# Designing an antibody against a RusA family endodeoxyribonuclease

Target, a RusA family crossover junction endodeoxyribonuclease from Clostridia (possibly one domain): MAKFKPSEPYKSGVRLITKWCFPRGKHQDGEYRTTKPDTDNLQKMLKDCMTALGFWSDDAFVASEICEKFWAEVSGIYIKVEML

Starting antibody Fv, numbered sequentially along each chain: VH: QVQLQQSDAELVKPGASVKISCKASGYTFTHFEIHWAKQKPEQGLEWIGYIWPKYGITKYNEKFKGKATLTADKSSSTAYMQLNSLTSEDSAVYFCKRFASAHWGQGTTLTVSS VL: DIQMTQSPASLSVSVGETVTITCRASENIYNGLAWYQQKQGKSPQLLVYAASNLFDGVPSRFSGSGSGTQYSLKINSLQSEDFGSYYCQHYYMDTYTFGGGTRLEIK

Backbone model:
């Protein structure tokens, strides 16, 4: 799992964009995953981790989130942080 | 199955513009970014940028800002890269690739000559 | 921007040898790295993603390793079909830089 860390903590509001890509098996590549795990659990775990790593002082700075779950050929957690 | 079909090779004159297409199939086009890369003959790969079709969000390698313009047509599931003010330095093979995928387009060869 | 330094730039080897190609990032990329093989005239093909995950269908003689700023691709018992060019690419912090490439030639 790749972790992303800026050189300095974010100081203003951010949009957190994540794509959670799971190994697809027999599912079509790029199809939404509509089974567990739940997106809110995934995002809570990720934001707790990012806060501990110093991305921001408090995850309250995350004012906007886009979180999507997929079945994909190349699995992983793809993270983008946009400053607002 | 994911497929990316690129437009045919182009032979163009210096100073012109060209628009290379990348038609996607086998997945929901708006779910993932389409990336573009340049490869000059017998040289390495350079990342150009991407477009995320759902939102029209683009990001460019700074080297290619002003040279490349990335667009997408959701109704035809096609991404486009326009290259402007062509010079011989733009002669290369250009690839498209979906993010989070092992699949690349077959490449489009651009030759800029007088 | 994160720079990727790939070495060696070229290598002549015999079938059956073991090859190691390295990529060094200018800062920690947290295993956000892929390895590609490219045959002449063809599109790149994915070998390894997330530094060490072998893509489905890639022969087990290929392996990826490393962390932080240093990453390697290893090819055990090289086969004649393995010659070509190899590239690393990072995908950390929404940027995507390729290494300079390694041309692998068969003696």
């Amino acid at each position: 799992m790749a972790k992303f860390k800026p050189s300095e903590p974010y100081k203003s509001g951010v949009r957190l964009i994540t794509k959670w890509c799971f190994p697809r098996g027999k599912h079509q590549d790029g199809e939404y995953r509509t089974t567990k795990p739940d997106t809110d659990n995934l995002q809570k775990m990720l934001k707790d981790c990012m806060t501990a790593l110093g991305f921001w002082s408090d995850d309250a700075f995350v004012a906007s989130e886009i979180c999507e779950k997929f079945w994909a050929e190349v699995s992983g957690i793809y993270i983008k942080v946009e400053m607002l | 199955q994911v497929q990316l079909q690129q437009s045919d090779a182009e032979l163009v004159k210096p100073g012109a513009s060209v628009k290379i297409s990348c038609k996607a199939s086998g997945y929901t086009f708006t779910h993932f970014e389409i990336h573009w890369a340049k490869q000059k003959p017998e040289q390495g790969l350079e990342w150009i940028g991407y477009i995320w079709p759902k939102y029209g969000i683009t990001k460019y390698n700074e080297k290619f800002k002003g040279k490349a313009t990335l667009t997408a047509d959701k109704s035809s599931s096609t991404a486009y890269m326009q290259l402007n003010s062509l010079t011989s330095e733009d002669s290369a093979v250009y690839f498209c690739k979906r993010f989070a995928s092992a699949h690349w387009g077959q490449g489009t060869t651009l030759t800029v000559s007088s | 921007d994160i720079q990727m330094t790939q070495s060696p730039a070229s290598l002549s080897v015999s079938v059956g040898e073991t090859v190691t190609i390295t990529c060094r990032a200018s800062e920690n990329i947290y295993n956000g790295l892929a390895w590609y093989q490219q045959k002449q005239g063809k599109s790149p093909q994915l070998l390894v993603y997330a530094a060490s995950n072998l893509f489905d269908g890639v022969p087990s003689r290929f392996s990826g390793s490393g962390s932080g700023t240093q990453y390697s691709l290893k090819i055990n018992s090289l086969q004649s079909e393995d010659f070509g060019s190899y590239y690393c690419q990072h995908y950390y912090m929404d940027t995507y830089t390729f290494g300079g490439g390694t041309r692998l030639e068969i003696k």

All structures here are computed, and every verdict on binding is a prediction, not a measurement.

## CDR-H1 and CDR-L1

What does heavy-chain F32Y do to the starting design, the first baseline?

Prediction: Binding is weaker, so the baseline stays. Phe32 rests against target Lys19, Gly30 and Phe70, and Tyr32 gives up Lys19. Heavy-chain Tyr55 gains a hydrogen bond to target Glu68, but CDR-H3 loses its bonds to target Glu73. The added hydroxyl may fit poorly and shift the neighbouring loop.

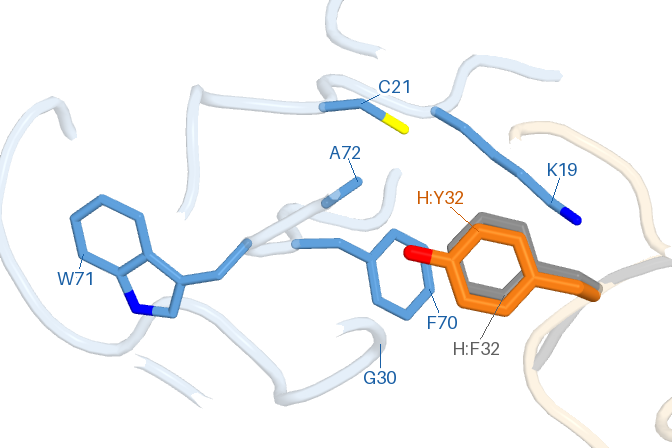
Heavy-chain F32Y near target Lys19, Gly30 and Phe70, with the old side chain gray, the new one orange and target residues blue. Dashes in these pictures mark polar contacts in a single prediction; only those that persist from model to model count as bonds in the text.

What happens with heavy-chain E33N and light-chain Y30R together?

Prediction: Binding strengthens, and this becomes the baseline. Asn33 hydrogen-bonds to target Lys19 in place of Glu33's salt bridge. Tyr30 only grazes target Ala2 and Lys3, and Arg30 similarly grazes Leu53. Around target Tyr78, heavy-chain Tyr50 gains a hydrogen bond while other packing is lost. These contacts do not clearly explain the gain or say which substitution supplies it.

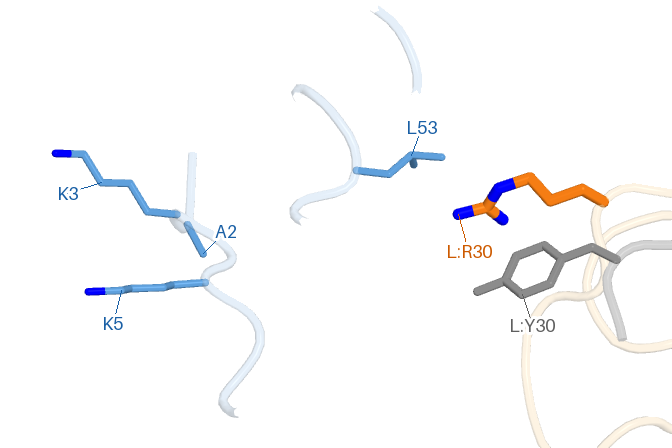
Light-chain Y30R near target Ala2, Lys3 and Leu53.

How does heavy-chain Y27D/F32P fare?

Prediction: Binding is much weaker, with no reliable placement on the target, and the pair is dropped. In the baseline, Tyr27 brushes target Asp29, while Phe32 meets Cys21, Gly30 and Phe70. Aspartate could repel Asp29, and proline could distort CDR-H1 by restricting its backbone.

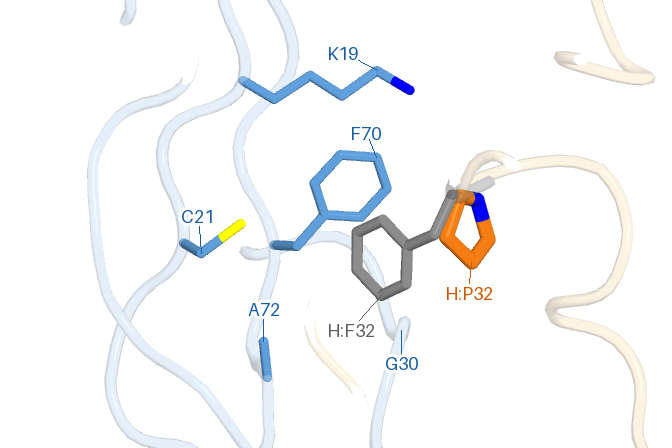
Heavy-chain F32P near target Cys21, Gly30 and Phe70.

## The heavy-chain loops

What comes of heavy-chain Y50T/Y55N in CDR-H2?

Prediction: Binding weakens sharply, no dependable complex emerges, and the baseline stands. Tyr50 lies against target Tyr78 and hydrogen-bonds to it, while Tyr55 covers target Ile66. Small polar side chains probably cannot replace the surface these rings bury, though their separate effects are unknown.

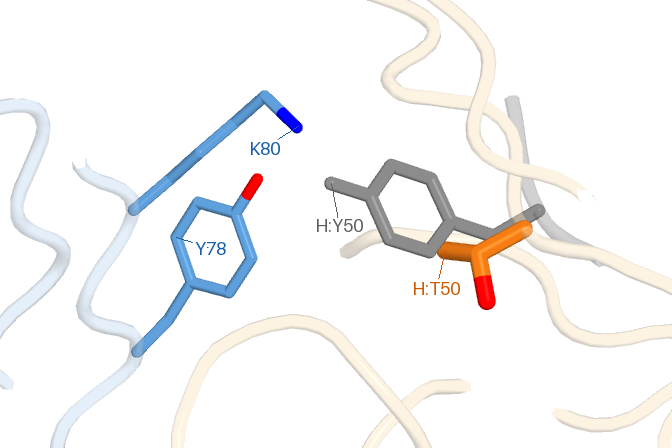
Heavy-chain Y50T near target Tyr78 and Lys80, with the variant laid onto the earlier design's pose.

What is the effect of heavy-chain S101R in CDR-H3?

Prediction: Binding is far weaker and the antibody's position becomes uncertain, so Ser101 stays. The serine hydrogen-bonds to target Glu73. Arginine could in principle pair with that acid, but its long side chain may not fit where the loop approaches the target closely.

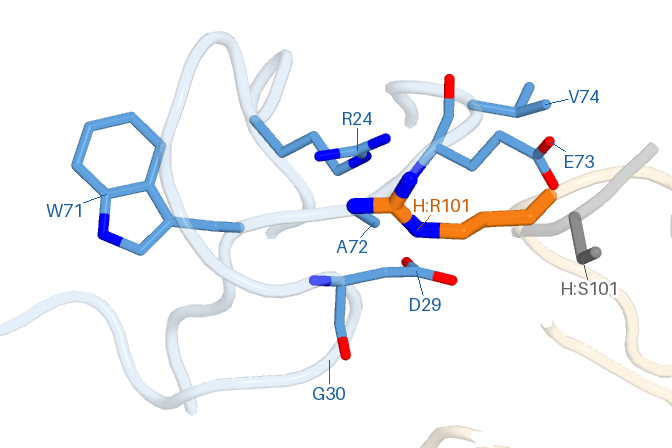
Heavy-chain S101R near target Glu73 and Val74, with the variant laid onto the earlier design's pose.

Where does heavy-chain F32L/F99L lead?

Prediction: It gives stronger binding, and both leucines enter the baseline. Of Phe32's partners, target Cys21, Gly30 and Phe70, Leu32 keeps Phe70. Of Phe99's, target Lys19, Cys21 and Tyr78, Leu99 keeps Tyr78. Heavy-chain Trp52 now reaches target Ile66 and Glu68, and heavy-chain Ala100 meets Tyr78 as Tyr50 leaves it. Smaller nonpolar side chains may let the loops settle better, but neither substitution can be credited alone.

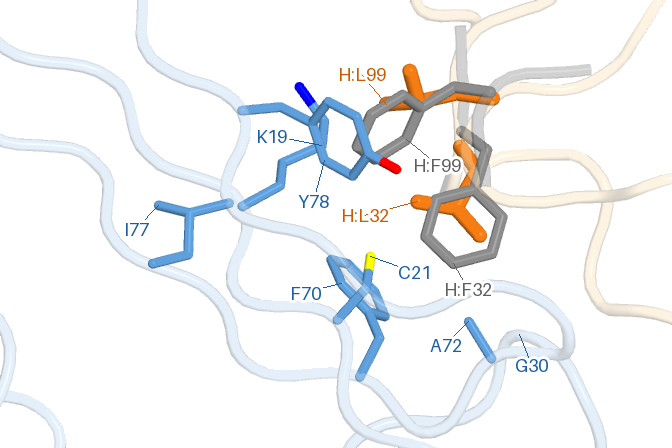
Heavy-chain F32L/F99L near target Lys19, Cys21, Phe70 and Tyr78.

## Around target Phe70, Glu73 and Asp29

What follows from heavy-chain L32F with light-chain F55L?

Prediction: Much weaker binding results, with no trustworthy arrangement of the complex, and neither is kept. Leu32 contacts target Phe70, and light-chain Phe55 in CDR-L2 lies over target Glu73 and Val74. Phenylalanine at heavy-chain 32 is tolerated in earlier baselines, so the lost light-chain ring is a plausible cause, though this trial does not isolate it.

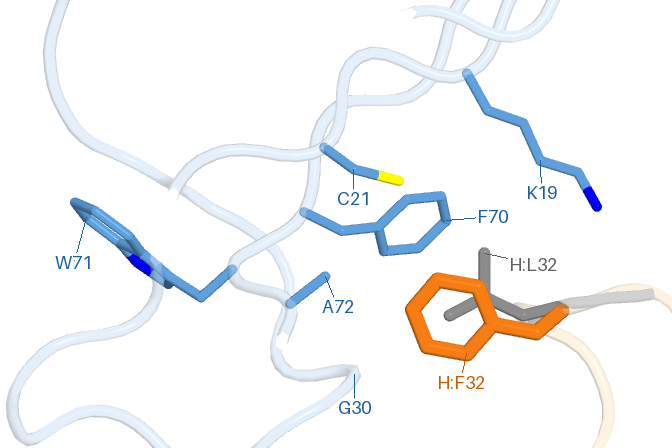
Heavy-chain L32F near target Cys21 and Phe70.

And heavy-chain L32R on its own?

Prediction: Binding becomes far weaker, the docking is unresolved, and Leu32 remains. Leucine offers target Phe70 a compact hydrocarbon surface. Arginine brings length and a charge that is costly to bury. Along with the tyrosine result, this suggests a preference for a nonpolar side chain here.

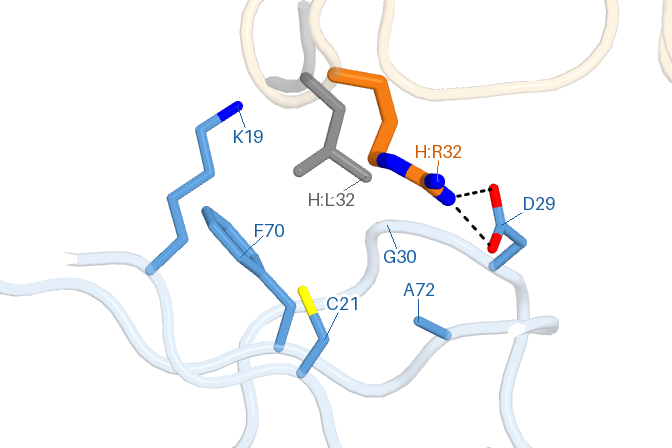
Heavy-chain L32R near target Cys21, Asp29 and Phe70.

How does the design respond to heavy-chain Y55F/R98S?

Prediction: It binds much more weakly and finds no settled position, leaving the baseline in place. Tyr55 only skims target Glu68 in this baseline, whereas Arg98 in CDR-H3 forms a salt bridge with target Asp29. Serine is short and uncharged, so losing that bridge seems the likelier cause, although the missing tyrosine hydroxyl may contribute.

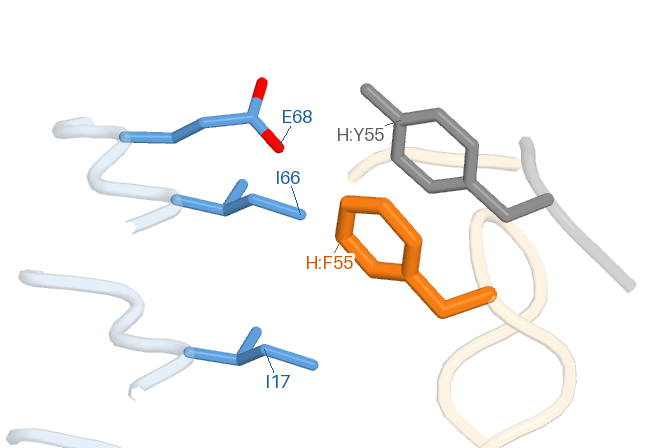
Heavy-chain Y55F near target Ile66 and Glu68.

What about heavy-chain T28R with light-chain F55I?

Prediction: The pair greatly weakens binding and is set aside. Thr28 in CDR-H1 hydrogen-bonds to target Glu31; Arg28 instead lies along Gln28 and Gly30 and makes a backbone hydrogen bond with Asp29. Ile55 does not hold Phe55's contacts with target Glu73 and Val74, and light-chain Leu46 also loses Val74. The new heavy-chain contacts may not compensate for this loosened light-chain edge.

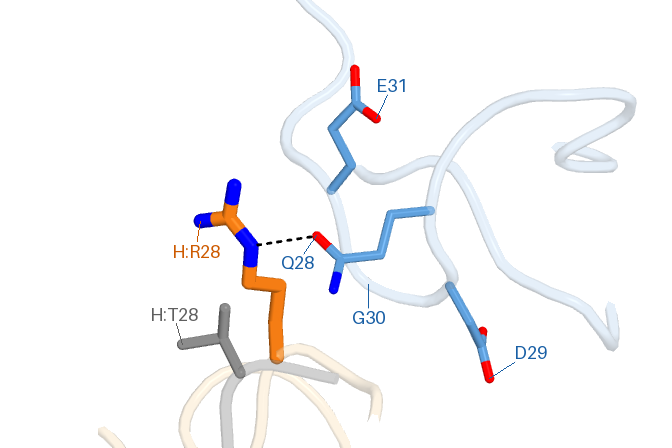
Heavy-chain T28R near target Gln28, Asp29, Gly30 and Glu31.

## Target Lys19 and the interface rim

What does heavy-chain N33D change?

Prediction: Binding is stronger, and Asp33 joins the baseline. Asparagine's hydrogen bond to target Lys19 becomes a salt bridge. Heavy-chain Tyr55 also settles against target Glu68, and heavy-chain Ile57 against target Lys80. The two side chains are nearly the same shape, so charge probably helps. Because the starting glutamate also forms this bridge, aspartate's shorter reach may matter too, but the two acids are never compared directly.

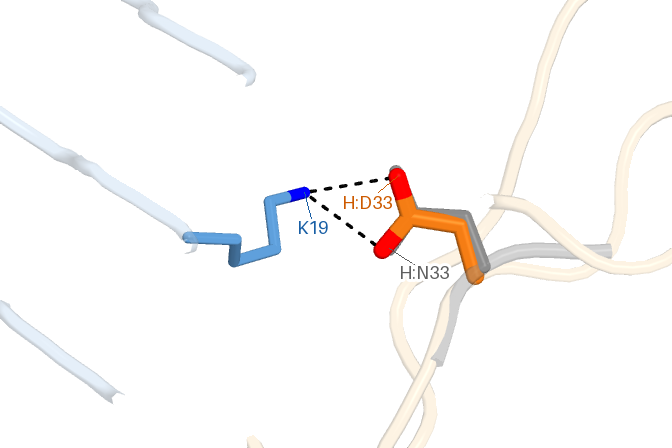
Heavy-chain N33D with target Lys19.

How does heavy-chain R98I/S101N turn out?

Prediction: Binding is far weaker, no convincing complex forms, and the baseline holds. Isoleucine cannot replace Arg98's salt bridge to target Asp29. Asparagine could still hydrogen-bond to target Glu73, but it is bulkier than Ser101 and may crowd the loop. Either substitution could be responsible.

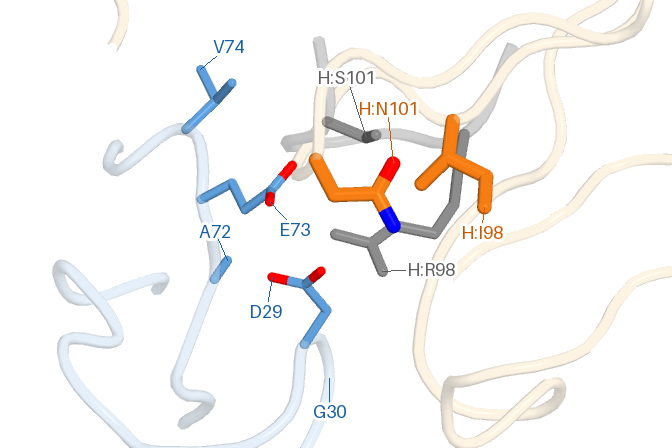
Heavy-chain R98I/S101N near target Asp29 and Glu73.

What does light-chain R30L do?

Prediction: Binding is essentially unchanged, so Arg30 is retained. Arginine now touches target Leu53, while leucine makes no lasting contact. Light-chain Met93 picks up target Val81, and heavy-chain Ile57 loses target Lys80. Arg30's contact therefore seems to contribute little.

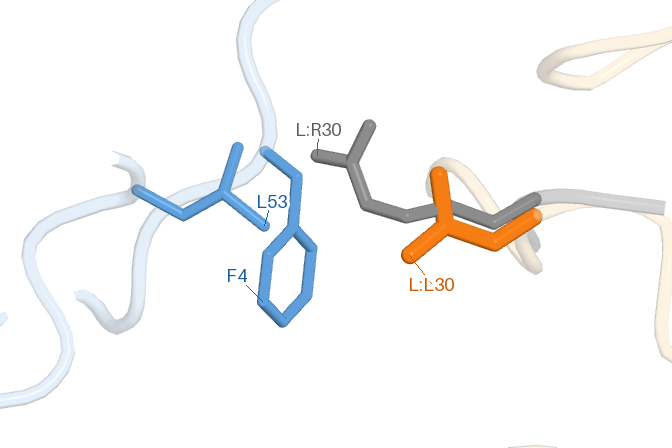
Light-chain R30L near target Phe4 and Leu53.

What is the result of heavy-chain Y55L/R98G?

Prediction: Binding weakens greatly, and the pair is discarded. Tyr55 covers target Ile66 and Glu68 and hydrogen-bonds to the latter, but Leu55 only brushes Ile66. Gly98 has no side chain to pair with target Asp29. Heavy-chain Trp52 also loses Ile66 and Glu68, and heavy-chain Leu99 loses target Lys19, suggesting a wider loosening that cannot be assigned to one substitution.

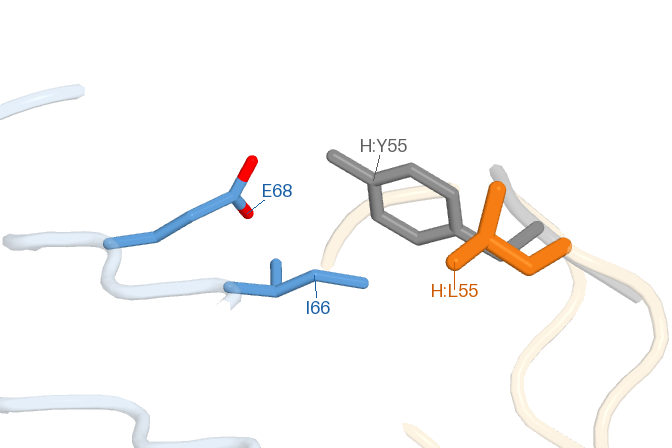
Heavy-chain Y55L near target Ile66 and Glu68.

What happens with heavy-chain A102S in CDR-H3?

Prediction: Binding stays about level, and the baseline keeps Ala102. Serine preserves alanine's backbone hydrogen bond to target Glu73 and adds a side-chain bond to it. That bond may merely replace one with water, yielding little net benefit.

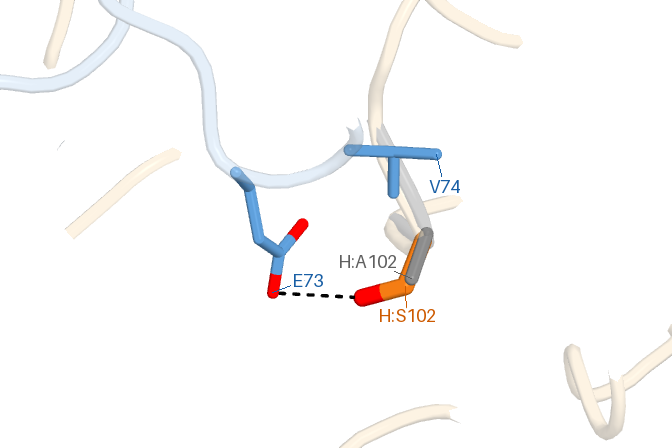
Heavy-chain A102S near target Glu73 and Val74.

## What the target wants from a binder

The best design differs from the start by heavy-chain F32L/E33D/F99L and light-chain Y30R. Its predicted binding is much stronger, and its interface is modelled with confidence.

Final sequence: VH: QVQLQQSDAELVKPGASVKISCKASGYTFTHLDIHWAKQKPEQGLEWIGYIWPKYGITKYNEKFKGKATLTADKSSSTAYMQLNSLTSEDSAVYFCKRLASAHWGQGTTLTVSS VL: DIQMTQSPASLSVSVGETVTITCRASENIRNGLAWYQQKQGKSPQLLVYAASNLFDGVPSRFSGSGSGTQYSLKINSLQSEDFGSYYCQHYYMDTYTFGGGTRLEIK

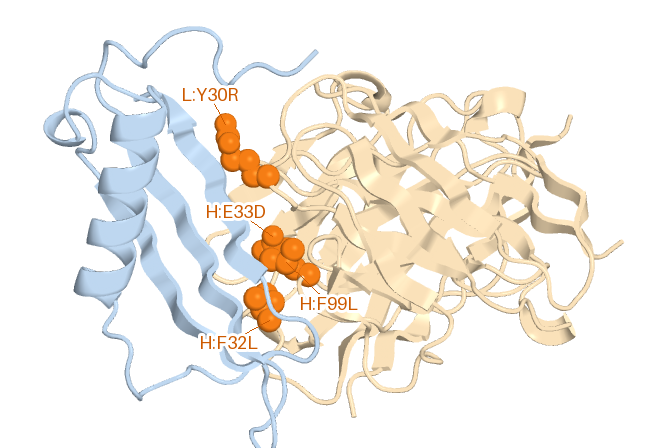
The whole final complex, with the target pale blue, the binder pale orange and side chains that differ from the start as orange spheres.

The predictions favor nonpolar packing against the target's strands, supported by matched charges. In the heavy chain, they favor leucines at 32 and 99, tested as a pair, against target Phe70 and Tyr78, and aspartate at 33 opposite target Lys19. Heavy-chain Trp52 and Tyr55 cover the patch around target Ile66 and Glu68. Salt bridges from heavy-chain Lys54 to target Glu68 and light-chain Asp94 to target Lys80 appear in both the starting and final models, but are untested.

The predictions also favor keeping heavy-chain Arg98 opposite target Asp29, a small hydrogen-bonding serine at heavy-chain 101 beside target Glu73, and aromatic light-chain Phe55 over target Glu73 and Val74. Every replacement of Arg98, heavy-chain Tyr55 or light-chain Phe55 weakens predicted binding, though always alongside another substitution.

The clearest things to avoid are arginine at heavy-chain 32 or 101 and, less severely, tyrosine at 32. Light-chain 30 accepts arginine or leucine, and heavy-chain 102 accepts alanine or serine, with little predicted difference.